Side-chain edits in a minibinder against the YjdM C-terminal domain

The starting design was a helical minibinder of 88 residues, modelled with its third and fifth helices and its C-terminal tail against a YjdM C-terminal domain-containing protein from Pseudomonadota. All structures and outcomes here were computed rather than measured, so every statement about binding is a prediction.

Target sequence: MSNQDDDYVYDQATGEWRPASEMAATDASALEVRDASGTLLADGDAVVLIKDLKVKGAGQTLKQGTVIKTIRLTDNPEEIDCRHDAIKGLVLRTEFVRKR

Starting binder sequence: SNFSEAALDVAERKGAEYFREHPKAYRAFMRQLRSVLERAEENPRVRRAVERIRERLKGPEISPREMREITRELREIRDEFRAEPENQ

A model of the two together, with the target as the first chain:
């Protein structure tokens, strides 16, 4: 089903933007974004870190239990963009968060 | 915010032209760019990288190679702000 919901994703292996349906010819469910427990995530959700994480570009460590109040989904189902007061442009991998 | 608005304005015109036949790819590219721009006003390295991208976008056309290079640079910046567990 590629009509109204056929988004393009960046294929890091080839360096090209490709239709999600071409990528999903291998896994259509890959666009669902889930936390570490398998719970679906959506734009605007809050999440909690389940372990300490270091952010190289900011030189800071985020402690387990830190709450990220607002997330934004990306074109990579394994990563989310986050608003954070101290670290602008924070990215979290979904395997390290749980929906609050 | 004036810096981010100027960068978005340039990218919106060139991206719409480049992705005209693929509007969903355009949306995906703009989401990635917007994410990087949120960092730009608070990080001089990011600001300089966005300025380089804007300069490449000023030309009358943009090639697929240039678009791939811009996309790669955006992702490299994003990767530095991805939180990772410390090595075990």
């Amino acid at each position: 089903m590629s009509n109204q919901d056929d988004d393009y994703v960046y294929d890091q292996a080839t360096g090209e933007w490709r239709p999600a349906s071409e990528m999903a010819a291998t896994d259509a469910s890959a666009l669902e974004v889930r936390d570490a427990s398998g719970t679906l995530l959506a734009d605007g959700d809050a999440v909690v870190l389940i372990k300490d994480l270091k952010v190289k570009g900011a030189g800071q460590t985020l402690k387990q239990g830190t709450v990220i109040k607002t997330i934004r989904l990306t074109d990579n189902p394994e990563e989310i963009d986050c608003r954070h007061d101290a670290i602008k442009g924070l990215v979290l991998r979904t395997e390290f968060v749980r929906k609050r | 915010s004036n810096f981010s608005e100027a960068a978005l304005d340039v990218a919106e015109r060139k991206g719409a032209e480049y992705f005209r036949e693929h509007p969903k790819a355009y949306r995906a590219f703009m989401r990635q760019l917007r994410s990087v721009l949120e960092r730009a006003e608070e990080n001089p390295r990011v600001r300089r990288a966005v300025e380089r991208i804007r300069e490449r976008l000023k030309g009358p056309e943009i090639s697929p190679r240039e678009m791939r290079e811009i996309t790669r640079e955006l992702r490299e910046i994003r990767d530095e702000f991805r939180a990772e567990p410390e090595n075990q």

Binder F19, A25, A28 and T71 lay against an aromatic patch formed by target Y8, Y10 and W17. The end of the fifth helix and the tail, binder residues 80 to 84, made backbone hydrogen bonds to target G57, V91 and K54. Each variant was compared with the parent sequence, meaning the best design up to that point.

The first variant combined E42→A and R82→W and was expected to hurt binding severely. In the parent, binder E42 in the third helix rested on target K88, while binder R82 in the tail lay across target E79, V91 and R93 and formed a salt bridge with E79. The variant could not be placed reliably on the target. Both edits removed a charge, but their effects could not be separated.

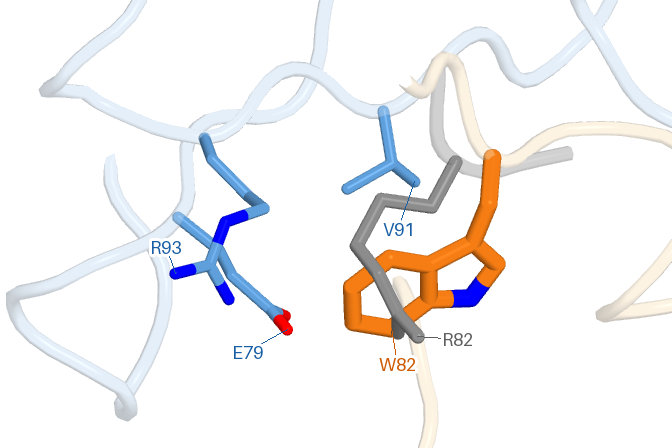
R82→W near target E79, V91 and R93, with the old side chain in gray, the new one in orange and target residues in blue. Only one of the repeated predictions is pictured each time, with dashes for its possible hydrogen bonds; the text goes by what most predictions agree on, which may be fewer bonds.

R82→N alone was also predicted to hurt badly, and again no dependable pose emerged. Neither asparagine nor tryptophan can form a salt bridge with target E79. That pairing, together with arginine's long reach over target V91, probably outweighed any repulsion from nearby target R93.

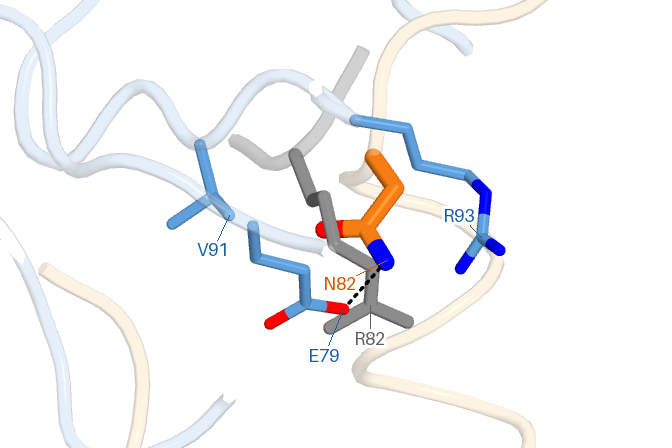
R82→N beside target E79, V91 and R93.

E5→D, in the first helix, was expected to help. The glutamate had no stable contact, whereas in the variant the binder shifted and the backbones of its D5 and A6 hydrogen-bonded to target D75. Binder N2 gained a hydrogen bond to target D81 and binder A7 reached target W17, while binder H22 left target Y8. The aspartate itself sat near the like charge of target D75, so the gain probably came from the repositioning. Aspartate often stabilizes the start of a helix, which may have contributed. This variant became the parent sequence.

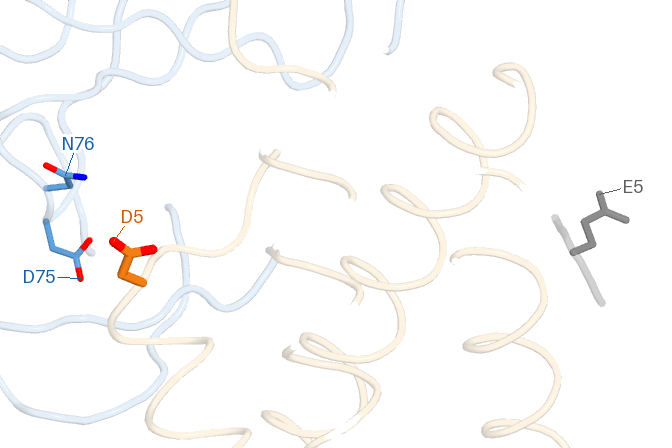
E5→D near target D75 and N76, with the old binder laid onto the new pose.

Together, V10→M and N43→Y were expected to help greatly. In the first helix, valine had touched only target Y10, and the longer, flexible methionine reached target W17 as well. In the loop after the third helix, asparagine had hydrogen-bonded to the backbone of target G57; tyrosine instead lay against target A58 and bonded to the backbone of target K88. Binder Y18 also engaged target E16, and binder A28 replaced A7 against target W17. Both larger side chains plausibly filled the interface better, though neither could be credited alone. Both were carried forward with D5.

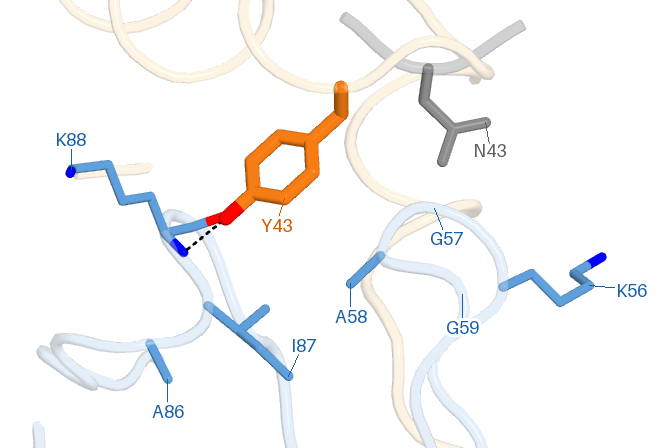
N43→Y among target residues including G57, A58 and K88.

Pairing Y18→A with E86→Q was predicted to hurt substantially. Binder Y18, in the second helix, had covered target E16 and W17, with hydrogen bonds to E16 and the W17 backbone; alanine kept none of this. In the tail, glutamine still touched target K54 as glutamate had, though without a complementary charge. The pose moved, and the N-terminal hydrogen bonds, from binder N2 and D5 to target D81 and D75, were lost. Removing the tyrosine seemed the likelier cause, but was not tested alone.

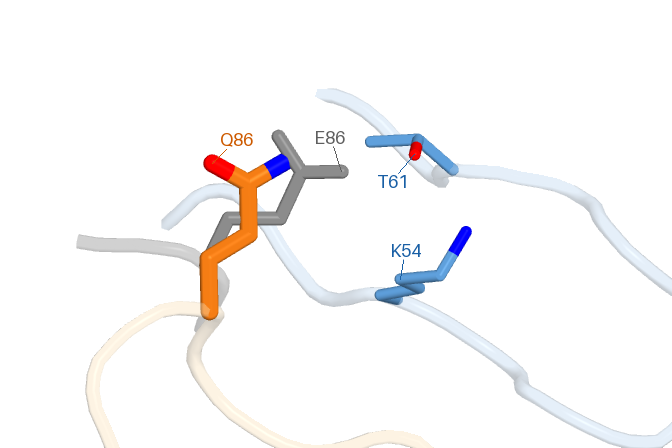
E86→Q near target K54 and T61.

A large loss was predicted for A28→V with Q88→Y. Binder A28, in the third helix, had fitted against target Y8 and W17, whereas valine met target Y10 and W17 in a shifted pose lacking the N-terminal bonds. At the tip of the tail, glutamine had only grazed target K51, and tyrosine found no lasting partner. The branched valine may have been too bulky for the space beside the aromatic rings.

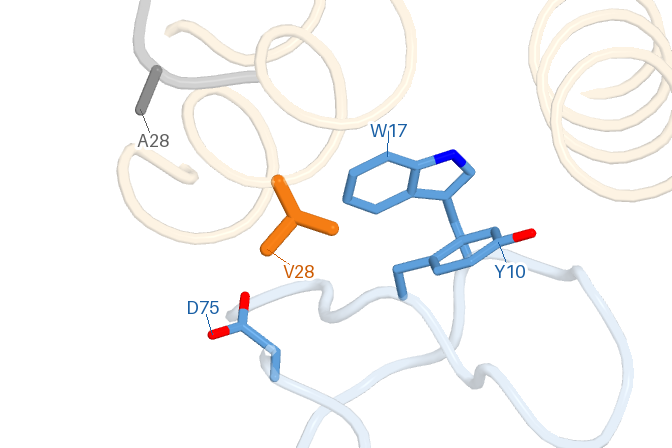
A28→V near target Y10, W17 and D75, with the old binder laid onto the new pose.

Y18→Q with A83→S was expected to hurt markedly, and the complex could not be modelled with confidence. Glutamine can hydrogen-bond but lacks the ring that binder Y18 had laid on target E16 and W17. Binder A83 had rested on target L53 while pairing its backbone with target V91, a greasy setting that may suit serine less well. Either edit could have been responsible.

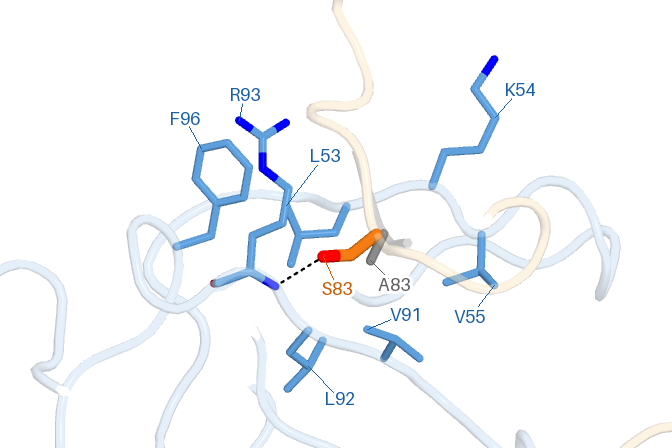
A83→S among target residues including L53, V55 and V91.

The combination of A6→V and R31→E was likewise predicted to hurt heavily. Binder A6, in the first helix, had nestled against target Y10 and Q12 and bonded through its backbone to target D75. Binder R31, in the third helix, had brushed the acidic target residues D5, D6 and D7. Neither replacement held a contact, and the binder moved, losing its N-terminal bonds. Crowding by valine and repulsion of glutamate were both plausible causes.

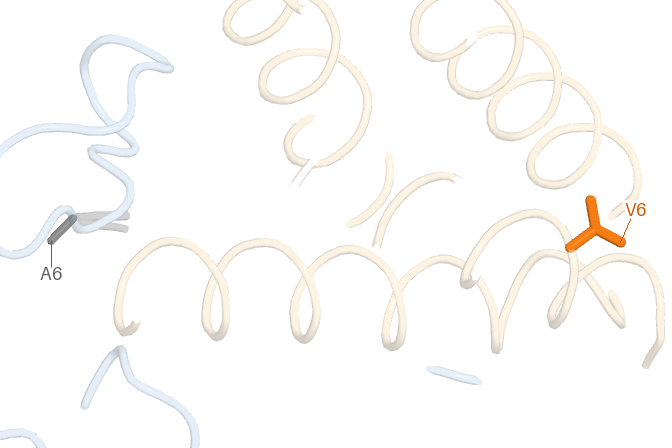
A6→V with the old binder laid onto the new pose and no target residue close enough to be drawn.

Introducing M10→V and Y43→I was expected to hurt considerably. Valine still touched target Y10 and W17, as methionine had. Isoleucine, which has no hydroxyl, lost the hydrogen bond to the backbone of target K88 and lay on target G57 instead of A58. The bond from binder Y18 to target E16 also disappeared. The result supported M10 and Y43 as a pair without ranking them.

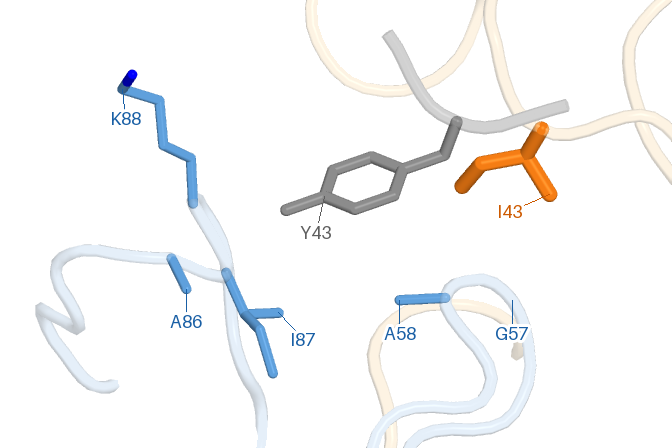
Y43→I near target G57, A58 and K88.

On its own, R45→E was predicted to hurt sharply. Binder R45, in the loop after the third helix, had lain along target K56 and G57 and hydrogen-bonded to the K56 backbone. Although glutamate might seem a better match for a lysine, it made no persistent contact, and the binder shifted and lost its N-terminal bonds. The arginine's hydrogen bond and packing apparently mattered more than the like charges.

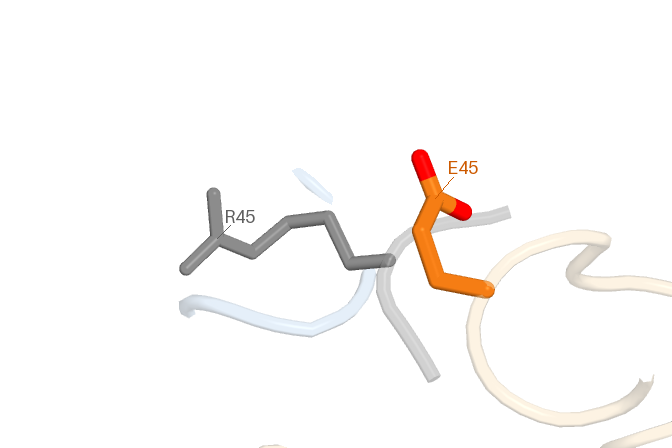
R45→E with the old binder laid onto the new pose and no target residue near enough to show.

For R27→N, in the third helix, the expectation was that it would hurt a great deal. Neither side chain touched the target consistently, yet the pose changed, with binder R31 pairing with target D75 and the N-terminal bonds breaking. Contacts at the edited position did not explain this, although asparagine's poor helix propensity may have played a part.

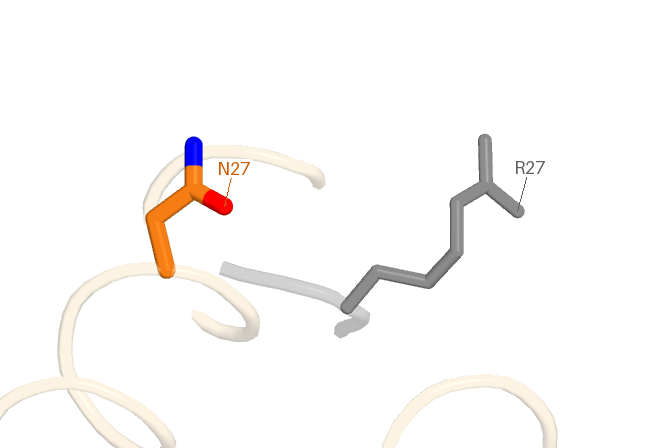
R27→N with the old binder laid onto the new pose and no target residue within drawing range.

F19→I with E84→R was expected to hurt severely and left no credible pose. Binder F19, in the second helix, had packed against target W17. Binder E84, in the tail, had paired its backbone with target K54 and formed a salt bridge with target R93. Arginine would face a like charge there, and isoleucine offers no ring to the tryptophan, so both edits were suspect.

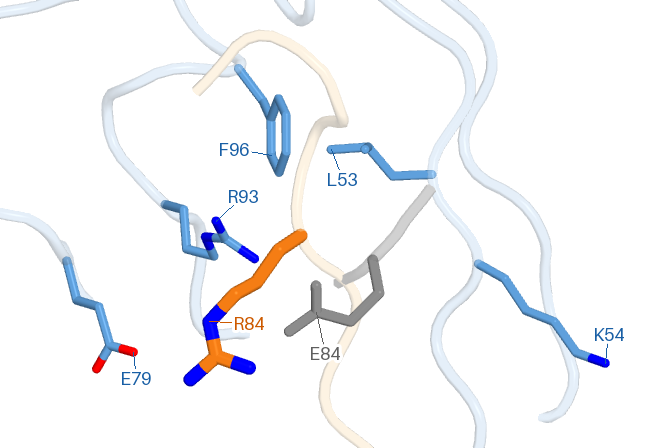
E84→R near target K54, E79 and R93, with the variant laid onto the earlier design's pose.

E80→R, near the end of the fifth helix, was predicted to hurt strongly. Its backbone hydrogen bond to target G57 survived, but binder R45 lost its hold on target K56. The effect therefore seemed indirect: the glutamate may have offset the positive charges of those residues, whereas another arginine would add to them.

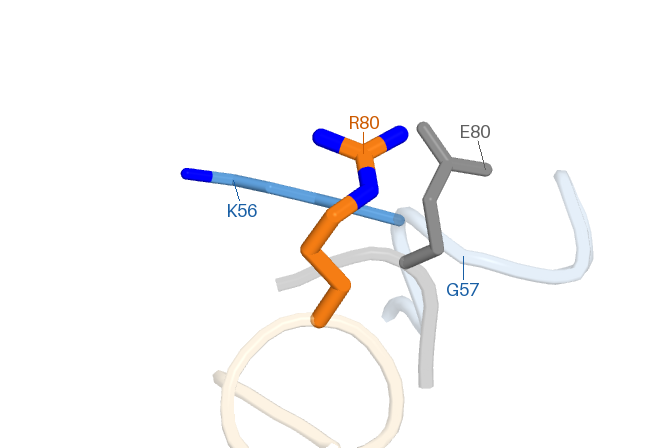
E80→R beside target K56 and G57.

The neighbouring edit F81→L was also expected to hurt by a wide margin. Binder F81 had packed against target V55, G57 and A58 and paired its backbone with target V91. Leucine kept only the G57 contact, and the N-terminal bonds were lost too. Hydrophobicity alone appeared insufficient, suggesting that the site needed the size and flat shape of the ring.

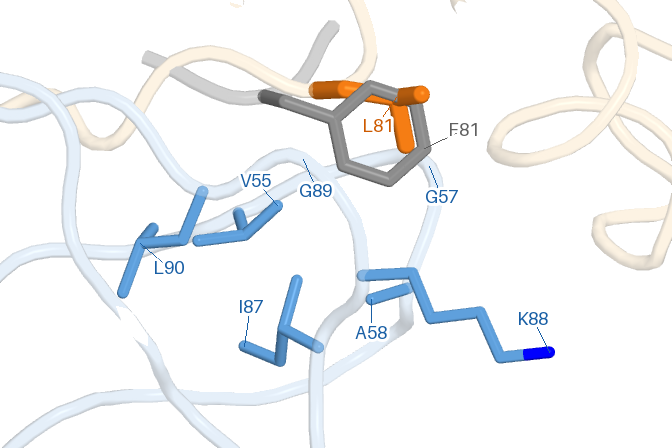
F81→L among target residues including V55, G57, A58 and L90.

R45→K was predicted to hurt greatly despite keeping the charge. Like glutamate, lysine failed to hold target K56 and G57, and the binder shifted and gave up its N-terminal bonds. The two replacements together pointed to arginine's flat, hydrogen-bonding guanidinium group as the useful feature.

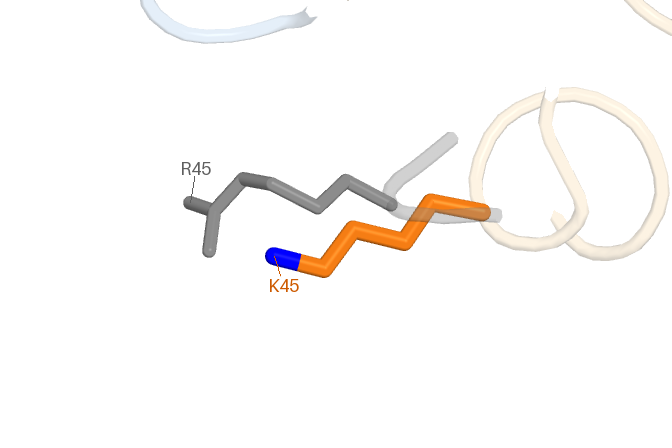
R45→K with the old binder laid onto the new pose and no target residue close enough to appear.

With A25→R and E86→K, the edits were expected to hurt substantially. Binder A25, in the third helix, had sat against target W17, and arginine lost that contact, perhaps for lack of room. Lysine left target K54 for target D52, L53 and T61, forming a salt bridge with D52. This new pairing did not rescue a shifted pose without the N-terminal bonds, and neither edit's share could be isolated.

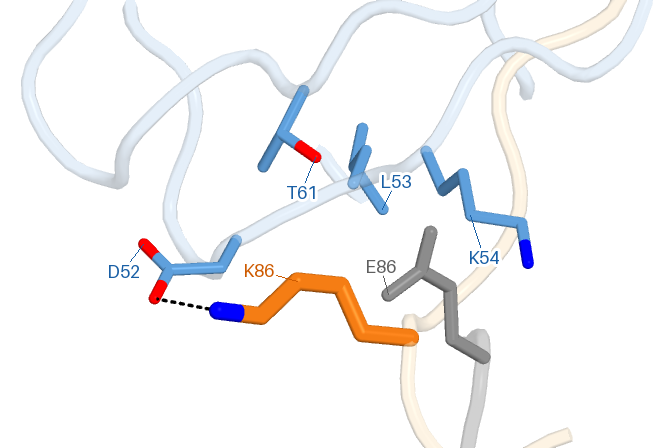
E86→K near target D52, L53, K54 and T61, with the old binder laid onto the new pose.

The best design overall carried E5→D, V10→M and N43→Y. It had a confidently modelled interface and was predicted to bind far better than the starting design.

Final binder sequence: SNFSDAALDMAERKGAEYFREHPKAYRAFMRQLRSVLERAEEYPRVRRAVERIRERLKGPEISPREMREITRELREIRDEFRAEPENQ

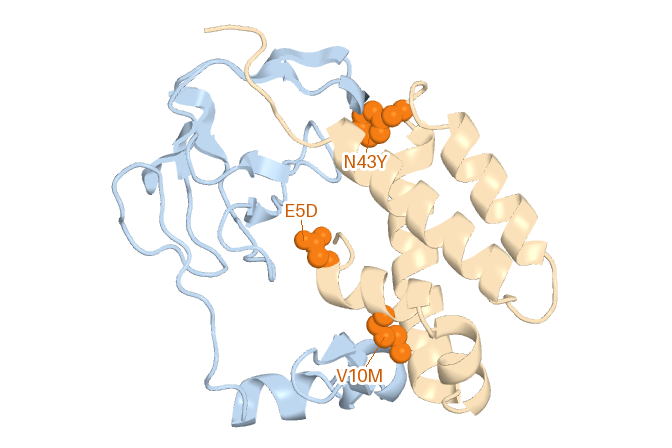
The whole final complex, with the target in pale blue, the binder in pale orange and side chains that differ from the start as orange spheres.

Against target Y8, Y10 and W17, the predictions favored methionine at binder position 10, aromatic rings at 18 and 19, and small alanines at 6, 25 and 28, although these preferences all came from paired edits. They also favored binder D5, with the N-terminus bonded to target D75 and D81, an arrangement many poorer variants lost.

Around the target's K56 to A58 segment, the predictions favored arginine at binder position 45, glutamate at 80 and phenylalanine at 81, each supported by single edits, and less directly tyrosine at 43. In the tail they favored backbone pairing with target K54 and V91, binder R82 opposite target E79 and, less certainly, binder E84 opposite target R93. They argued against adding bulk at the alanines, removing the rings or breaking those salt bridges. Even mild-looking changes, such as R45→K, F81→L or R27→N outside the contact surface, were expected to hurt.